The target is a bacterial DUF3574 domain-containing protein.

Target sequence: MKQEKQIKELKGLFPLSHNIKIYIPSTFDINQKISTKKYVKKTLSVFSKQFGGATSYQAKGAWTSANKGLIVENITIVESFATTKQVKRSMQAILQYAIELKKELKQEAISLEYNNKLYFI

Starting binder: MRVEDFGNVLVFRNRSPDGRSYRIHVDARDDEEAESIFESVLEFAESRNIHSLLVSLIPGENGRGREAAVVDIFLMSEEDVDALLAFLRRRR

Computed backbone of the complex, before any changes:
């Protein structure tokens, strides 16, 4: 049975077929903790302007540092769903924002997820 | 991109020339199982000296309307993905 026949209630609705996530760290290095509350709020604003809406949620994350090995920290993930048109129009601005965030948080990289692919900016 | 389904585990295998990004997505039954899987991934990463890893533990009840907790794992090596999947299967 085809999936289309089982989702008739969605017929005529316009799907937001792209997913974009950015991972906001809470720790610059092991000896310094940086408040990320303002950056989460700013990121929500940027994603909402570019994609029409955003959600954030906290998670426990771990990532590999080139200088310090495995780092475990609380993170905040900011997520939007978007149309193809919104992605084409807005992804340059999102990448530029990620570069600015990397500099402000003094990170080795900022992780950006787009449709199940991870990019280190 | 290739998607593999191992029950509550989805594996996304990318083979593009611009990079290799392999995602393992695990829907856990509850927060306790999710935390156990997360800790197992940390043990795997440390014991194997994994160079590039990002793993996230997302609780099941943290205001998103999610019922299941999630562990998302990104690796940059297909060999590491295969090793991790074998490691996780043995630990069920």
């Amino acid at each position: 049975m085809k999936q289309e026949k089982q989702i008739k209630e969605l017929k005529g609705l316009f799907p937001l077929s792209h997913n974009i996530k950015i991972y906001i760290p809470s720790t610059f290095d092991i000896n310094q903790k940086i408040s990320t509350k303002k950056y989460v709020k700013k990121t929500l604003s940027v994603f909402s302007k570019q994609f029409g809406g955003a959600t954030s949620y906290q998670a426990k994350g771990a990532w590999t540092s080139a200088n310090k090995g495995l780092i475990v920290e609380n993170i905040t993930i900011v997520e939007s769903f978007a149309t193809t048109k919104q992605v084409k129009r807005s992804m340059q601005a999102i990448l530029q924002y990620a570069i600015e965030l990397k500099k402000e948080l003094k990170q080795e990289a900022i992780s950006l997820e787009y449709n199940n692919k991870l990019y280190f900016i | 991109m290739r998607v593999e389904d191992f029950g509550n585990v989805l594996v996304f295998r990318n083979r593009s020339p611009d990079g290799r990004s392999y995602r393992i997505h695990v829907d856990a039954r509850d927060d306790e199982e999710a935390e156990s899987i997360f800790e197992s991934v940390l043990e795997f990463a440390e014991s194997r000296n994994i160079h590039s890893l990002l793993v996230s533990l997302i609780p099941g009840e943290n205001g998103r309307g999610r019922e299941a907790a999630v562990v998302d794992i990104f690796l940059m090596s297909e060999e590491d993905v295969d090793a991790l999947l074998a490691f996780l299967r043995r630990r069920r």

Every structure and every change in binding described here is computed, not measured.

## Variant 1: S21Q, L54F

The binder's S21 hydrogen-bonds to the backbone of target L118, while L54 rests on target Y23, W63 and L118. With these swaps, predicted affinity increases, and this variant becomes the reference. Q21 keeps the hydrogen bond and adds contact with target K117 and L118. F54 extends to target S111 and F120, plausibly covering this largely nonpolar patch better than leucine.

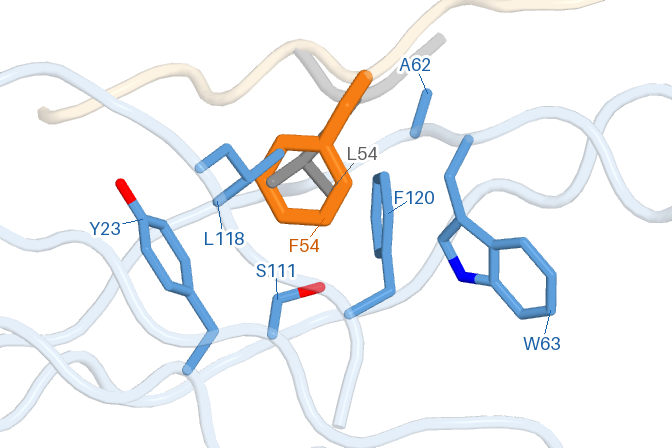
L54F beside target Y23, W63, L118 and F120, with the old side chain gray, the new one orange and target residues blue. Here and below, any dashes link polar atoms that lie close in one sampled model; some don't hold up in repeat predictions, and the text doesn't count them.

## Variant 2: N14Y, R20N, R23K

Binder N14 and R20 have no steady partners; R23 engages target E113 and N116, near the like charge of target K21. This binder should bind more avidly in the model, and all three swaps carry forward. Y14 lies against target K117 and hydrogen-bonds to it, K23 preserves the arginine's contacts, and N20 stays unengaged. The tyrosine is the likeliest contributor, since rings pack well along lysine's aliphatic stem.

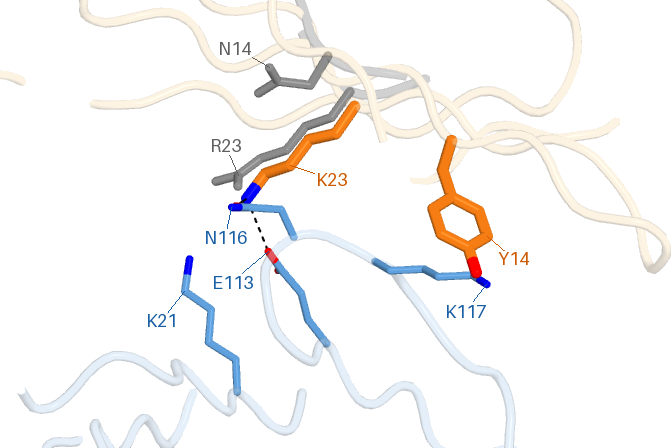
R23K and N14Y near target K21, E113, N116 and K117.

## Variant 3: E35D, V55Y, F74E

Binder E35 forms a salt bridge with target K60, V55 pairs backbones with target A62, and F74 sits on target E113 and L118. Predicted affinity sinks far below the reference, which stands. No reliable complex emerges, so explanations are tentative: E74 might repel target E113, or Y55 might crowd the paired strands.

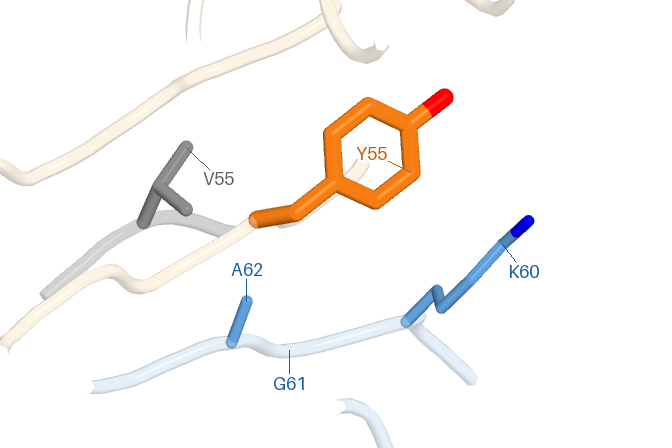
V55Y, laid onto the reference pose, beside target K60, G61 and A62.

## Variant 4: K23I, I50K, F74W

Binder K23 bonds with target E113 and N116, I50 grazes target T64, and F74 covers target E113 and L118. These swaps are expected to lower affinity sharply and are dropped. I23 still touches target N116 but loses its polar bonds, and K50 finds no partner. W74 retains the old contacts and hydrogen-bonds to the backbone of target N116. The lost salt bridge or the larger ring could be responsible.

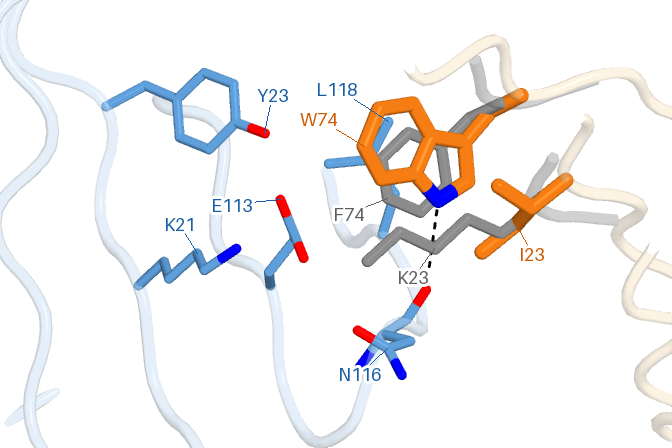
F74W and K23I near target K21, E113, N116 and L118.

## Variant 5: F38E, L57D, P59I

Binder F38 lies across target K60, A62 and V72, L57 pairs backbones with target K60, and P59 brushes target Q58 and A59. Carrying these swaps, the binder forms a much weaker predicted interaction, so the reference stays. E38 hardly reaches target K60, D57 loses its backbone pairing and touches target Y57, and I59 is unengaged. Despite the nearby lysine, carboxylates seem poor substitutes for nonpolar packing here.

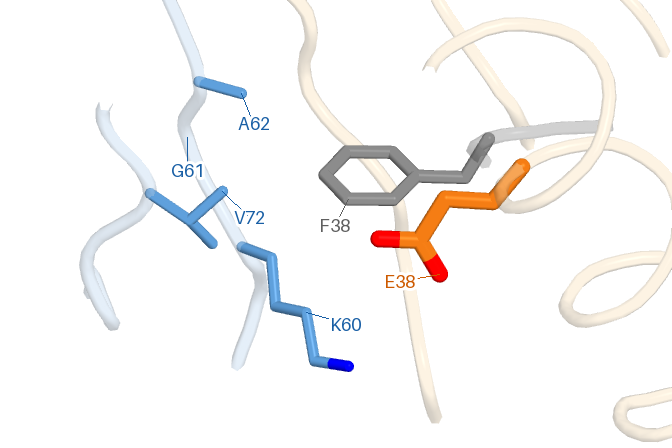
F38E beside target K60, G61, A62 and V72.

## Variant 6: S52F, S56T, L57V

Binder S52 only skims target T64, and S56 skims target Y23, K60, G61 and I75; L57 pairs with target K60. With these swaps, predicted affinity increases, giving a new reference. F52 settles on target A62 and L70, T56 meets target Y23, and V57 keeps the pairing, although binder L42 and E46 leave target L70. Added nonpolar burial may help, as may the strand preference of threonine and valine.

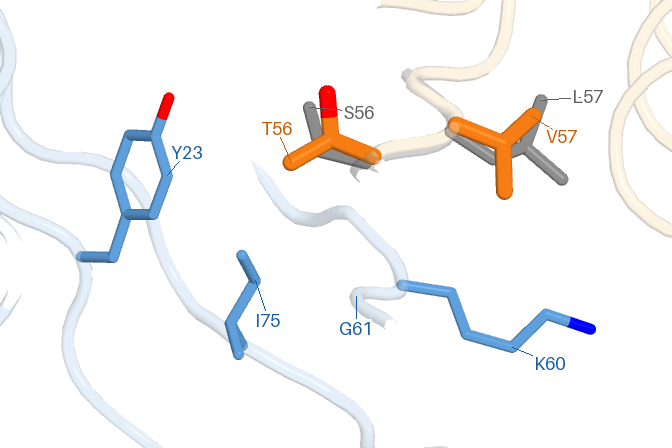
S56T and L57V beside target Y23, K60, G61 and I75.

## Variant 7: R29A, E33S

Neither R29, in a binder loop, nor E33, in its first helix, touches the target steadily. The binder is predicted to bind about as avidly as the reference, which is retained. The replacements also make no lasting contact, consistent with positions outside the interface.

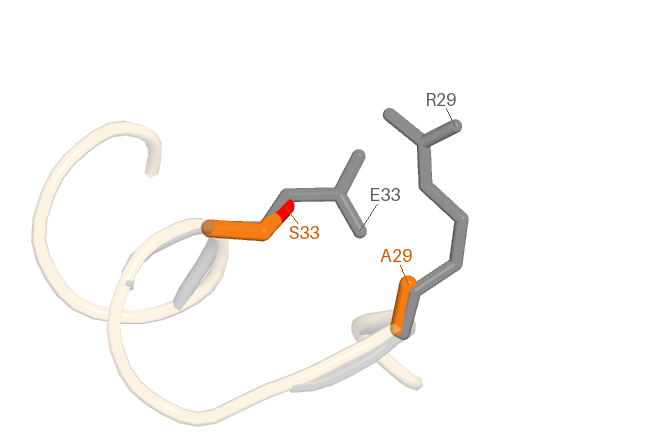
R29A and E33S, with no target residue close enough to draw.

## Variant 8: E33S, E61D

Binder E33 and the loop residue E61 both lack stable target partners. Predicted affinity stays roughly level, and neither swap is kept. S33 and D61 remain unengaged, so the target probably senses little difference.

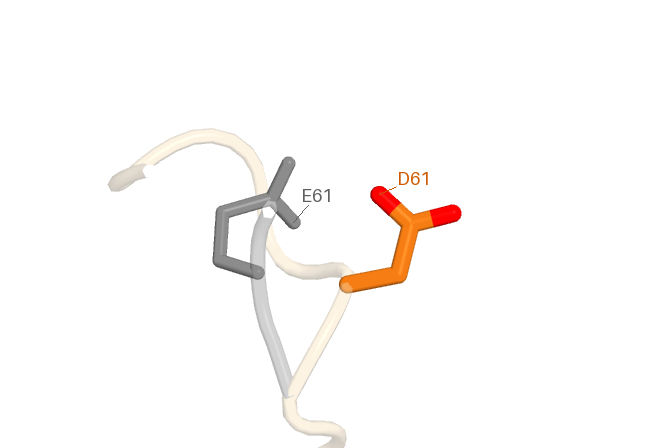
E61D, with no target residue near enough to show.

## Variant 9: F12V, E35A, V57T

Binder F12 leans on target N116, while E35 and V57 hold target K60 through a salt bridge and backbone pairing, respectively. These swaps are expected to lower affinity and are discarded. T57 preserves the pairing, but V12 scarcely reaches target N116 and A35 cannot form the bridge. Either loss could explain the decline.

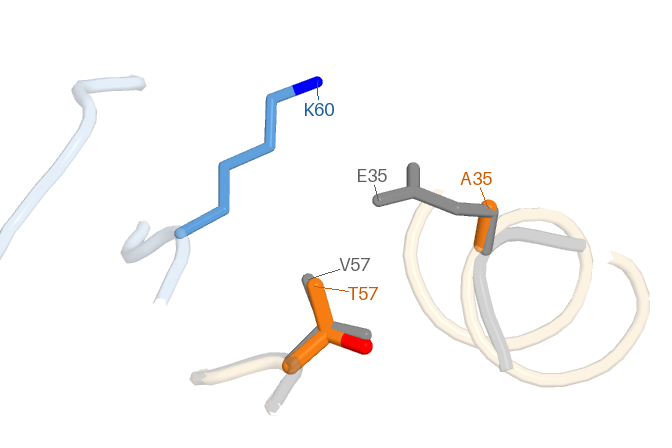
V57T and E35A beside target K60.

## Variant 10: E35Y, L53Y, I58M

Binder E35 bridges to target K60, L53 touches target F120, and I58 spans target Y57 and I77. Carrying these swaps, the binder forms a weaker predicted interaction, leaving the reference in place. Y53 keeps its partner, Y35 contacts target K60 without complementing its charge, and M58 loses target I77. Binder F38 also leaves target K60, so a looser hold on that lysine may contribute.

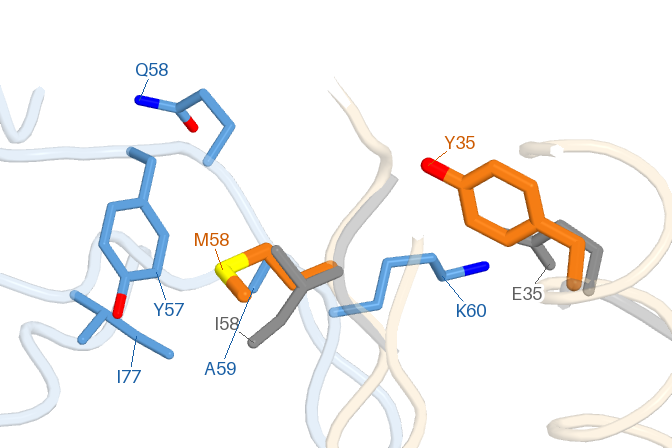
I58M and E35Y near target Y57, K60 and I77.

## Variant 11: E39W, V57Q

Binder E39 just brushes target K60, with which V57 pairs. With these swaps, predicted affinity stays about the same, and the reference is unchanged. Q57 maintains the backbone bond, suggesting some freedom in that side chain. W39 reaches target V72, while binder L42 replaces F52 on target L70, so gains and losses may cancel.

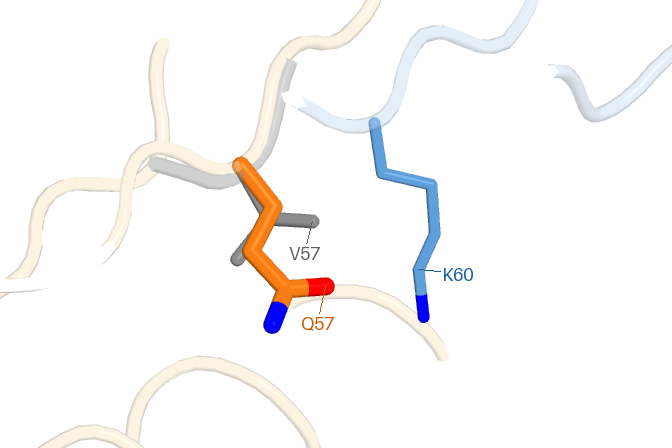
V57Q beside target K60.

## Variant 12: F12H, F74R

Binder F12 contacts target N116, and F74 contacts target E113 and L118. In the model, this binder should bind far less avidly, and it is set aside. R74 adds a salt bridge to target E113 and a hydrogen bond to the backbone of target N116. However, H12 disengages, and binder Y14, K23 and T56 lose packing. New polar bonds apparently cannot compensate for disturbing the fit.

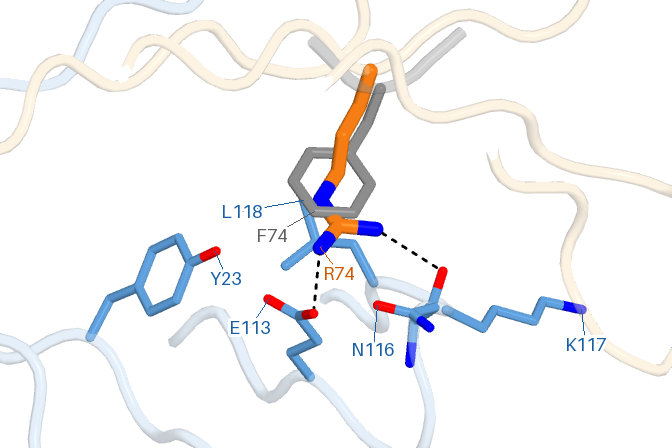
F74R near target Y23, E113, N116 and L118.

## Variant 13: L42W, L53W, F74L

Binder L42 rests on target A62, L53 on target F120, and F74 on target E113 and L118. Predicted affinity falls far below the reference, and none of the swaps survives. The binder has no trustworthy placement, so contacts offer no explanation. The tryptophans may be too bulky, or leucine may not replace the ring at 74.

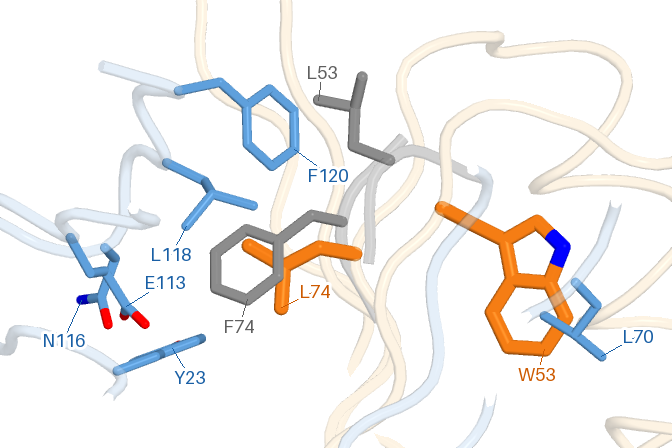
L53W and F74L near target E113, L118 and F120.

## Variant 14: Q21P, F54Y

Binder Q21 touches target K117 and hydrogen-bonds to the backbone of target L118; F54 contacts target Y23, G61, W63 and L118. These swaps are expected to lower affinity greatly, so the reference holds. P21 loses the hydrogen bond and nearly all contact, whereas Y54 keeps most of its partners. Proline, which has no amide hydrogen and disrupts strands, is the stronger suspect, though burying the tyrosine hydroxyl could also cost.

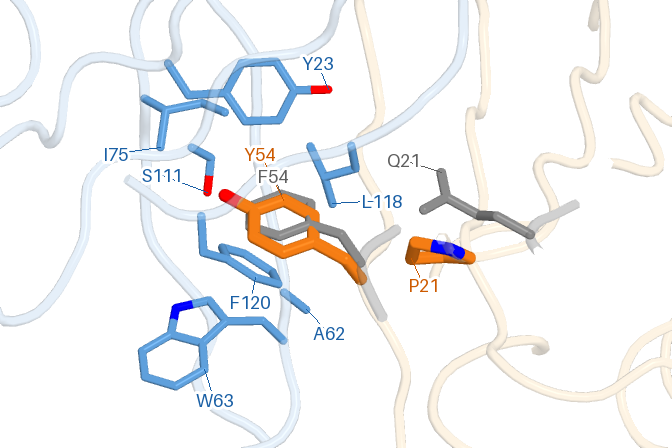
F54Y and Q21P near target Y23, W63, L118 and F120.

## Variant 15: F12T, Y14A, F38M

Binder F12 sits on target N116, Y14 on target K117, and F38 on target K60, A62 and V72. Carrying these swaps, the binder makes a weaker modelled interaction and is not kept. T12 and A14 retain their partners, while M38 exchanges target V72 for G61. Without the rings, these contacts probably bury less surface.

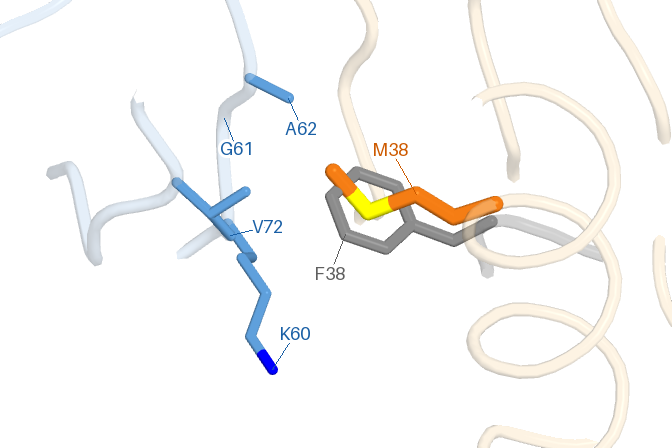
F38M beside target K60, G61, A62 and V72.

## Variant 16: F12Q, L42I, L53R

Binder F12, L42 and L53 touch target N116, A62 and F120, respectively. With these swaps, predicted affinity decreases, and the reference remains. Every partner is retained and I42 adds target L70, so the contacts do not explain the drop. Polar side chains may simply suit positions 12 and 53 less well.

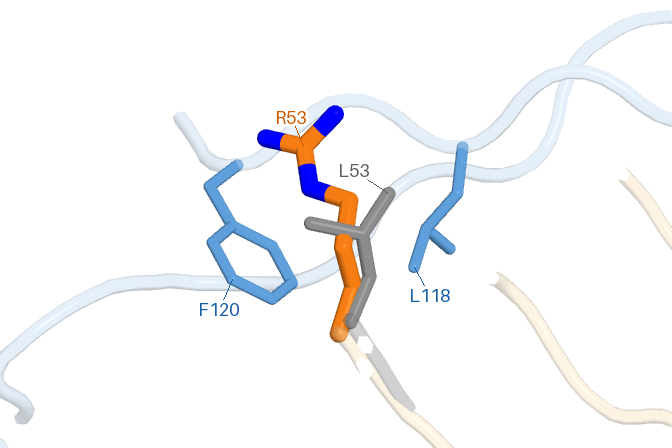
L53R beside target L118 and F120.

## The overall best design

Variant 6 is the best, combining S21Q, L54F, N14Y, R20N, R23K, S52F, S56T and L57V. It has a confidently modelled interface and is predicted to bind far better than the starting binder.

Final sequence: MRVEDFGNVLVFRYRSPDGNQYKIHVDARDDEEAESIFESVLEFAESRNIHFLFVTVIPGENGRGREAAVVDIFLMSEEDVDALLAFLRRRR

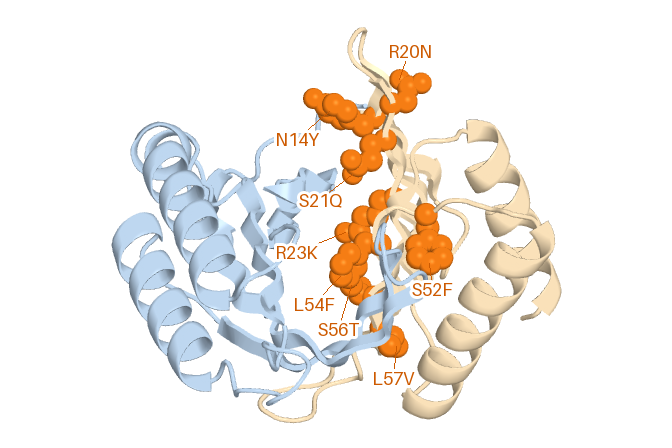
The final complex, with the target pale blue, the binder pale orange and side chains that differ from the start as orange spheres.

## What this target wants

Swaps came in groups, so individual preferences are inferences. The predictions favor a binder strand that pairs with the target's backbone, through V55 to target A62 and V57 to target K60. Position 57 accommodates leucine, valine or glutamine. Around it they favor mostly nonpolar packing: F54 on target Y23, W63 and L118, T56 on target Y23, L53 on target F120, I58 on target Y57 and I77, and F38, L42 and F52 around target A62.

Along target E113 to L118, they favor rings at binder positions 12, 14 and 74, with Q21 hydrogen-bonding to the backbone of target L118. Every variant replacing F74 fares far worse, and every one replacing F12 also loses ground. Complementary charges complete the interface: binder K23 with target E113, and binder E35 with target K60.

The predictions argue against removing those charges, putting proline at binder position 21, introducing carboxylates at 38 and 57, or trading packed rings for small or polar side chains. The swaps at 29, 33 and 61, away from the target, make little predicted difference.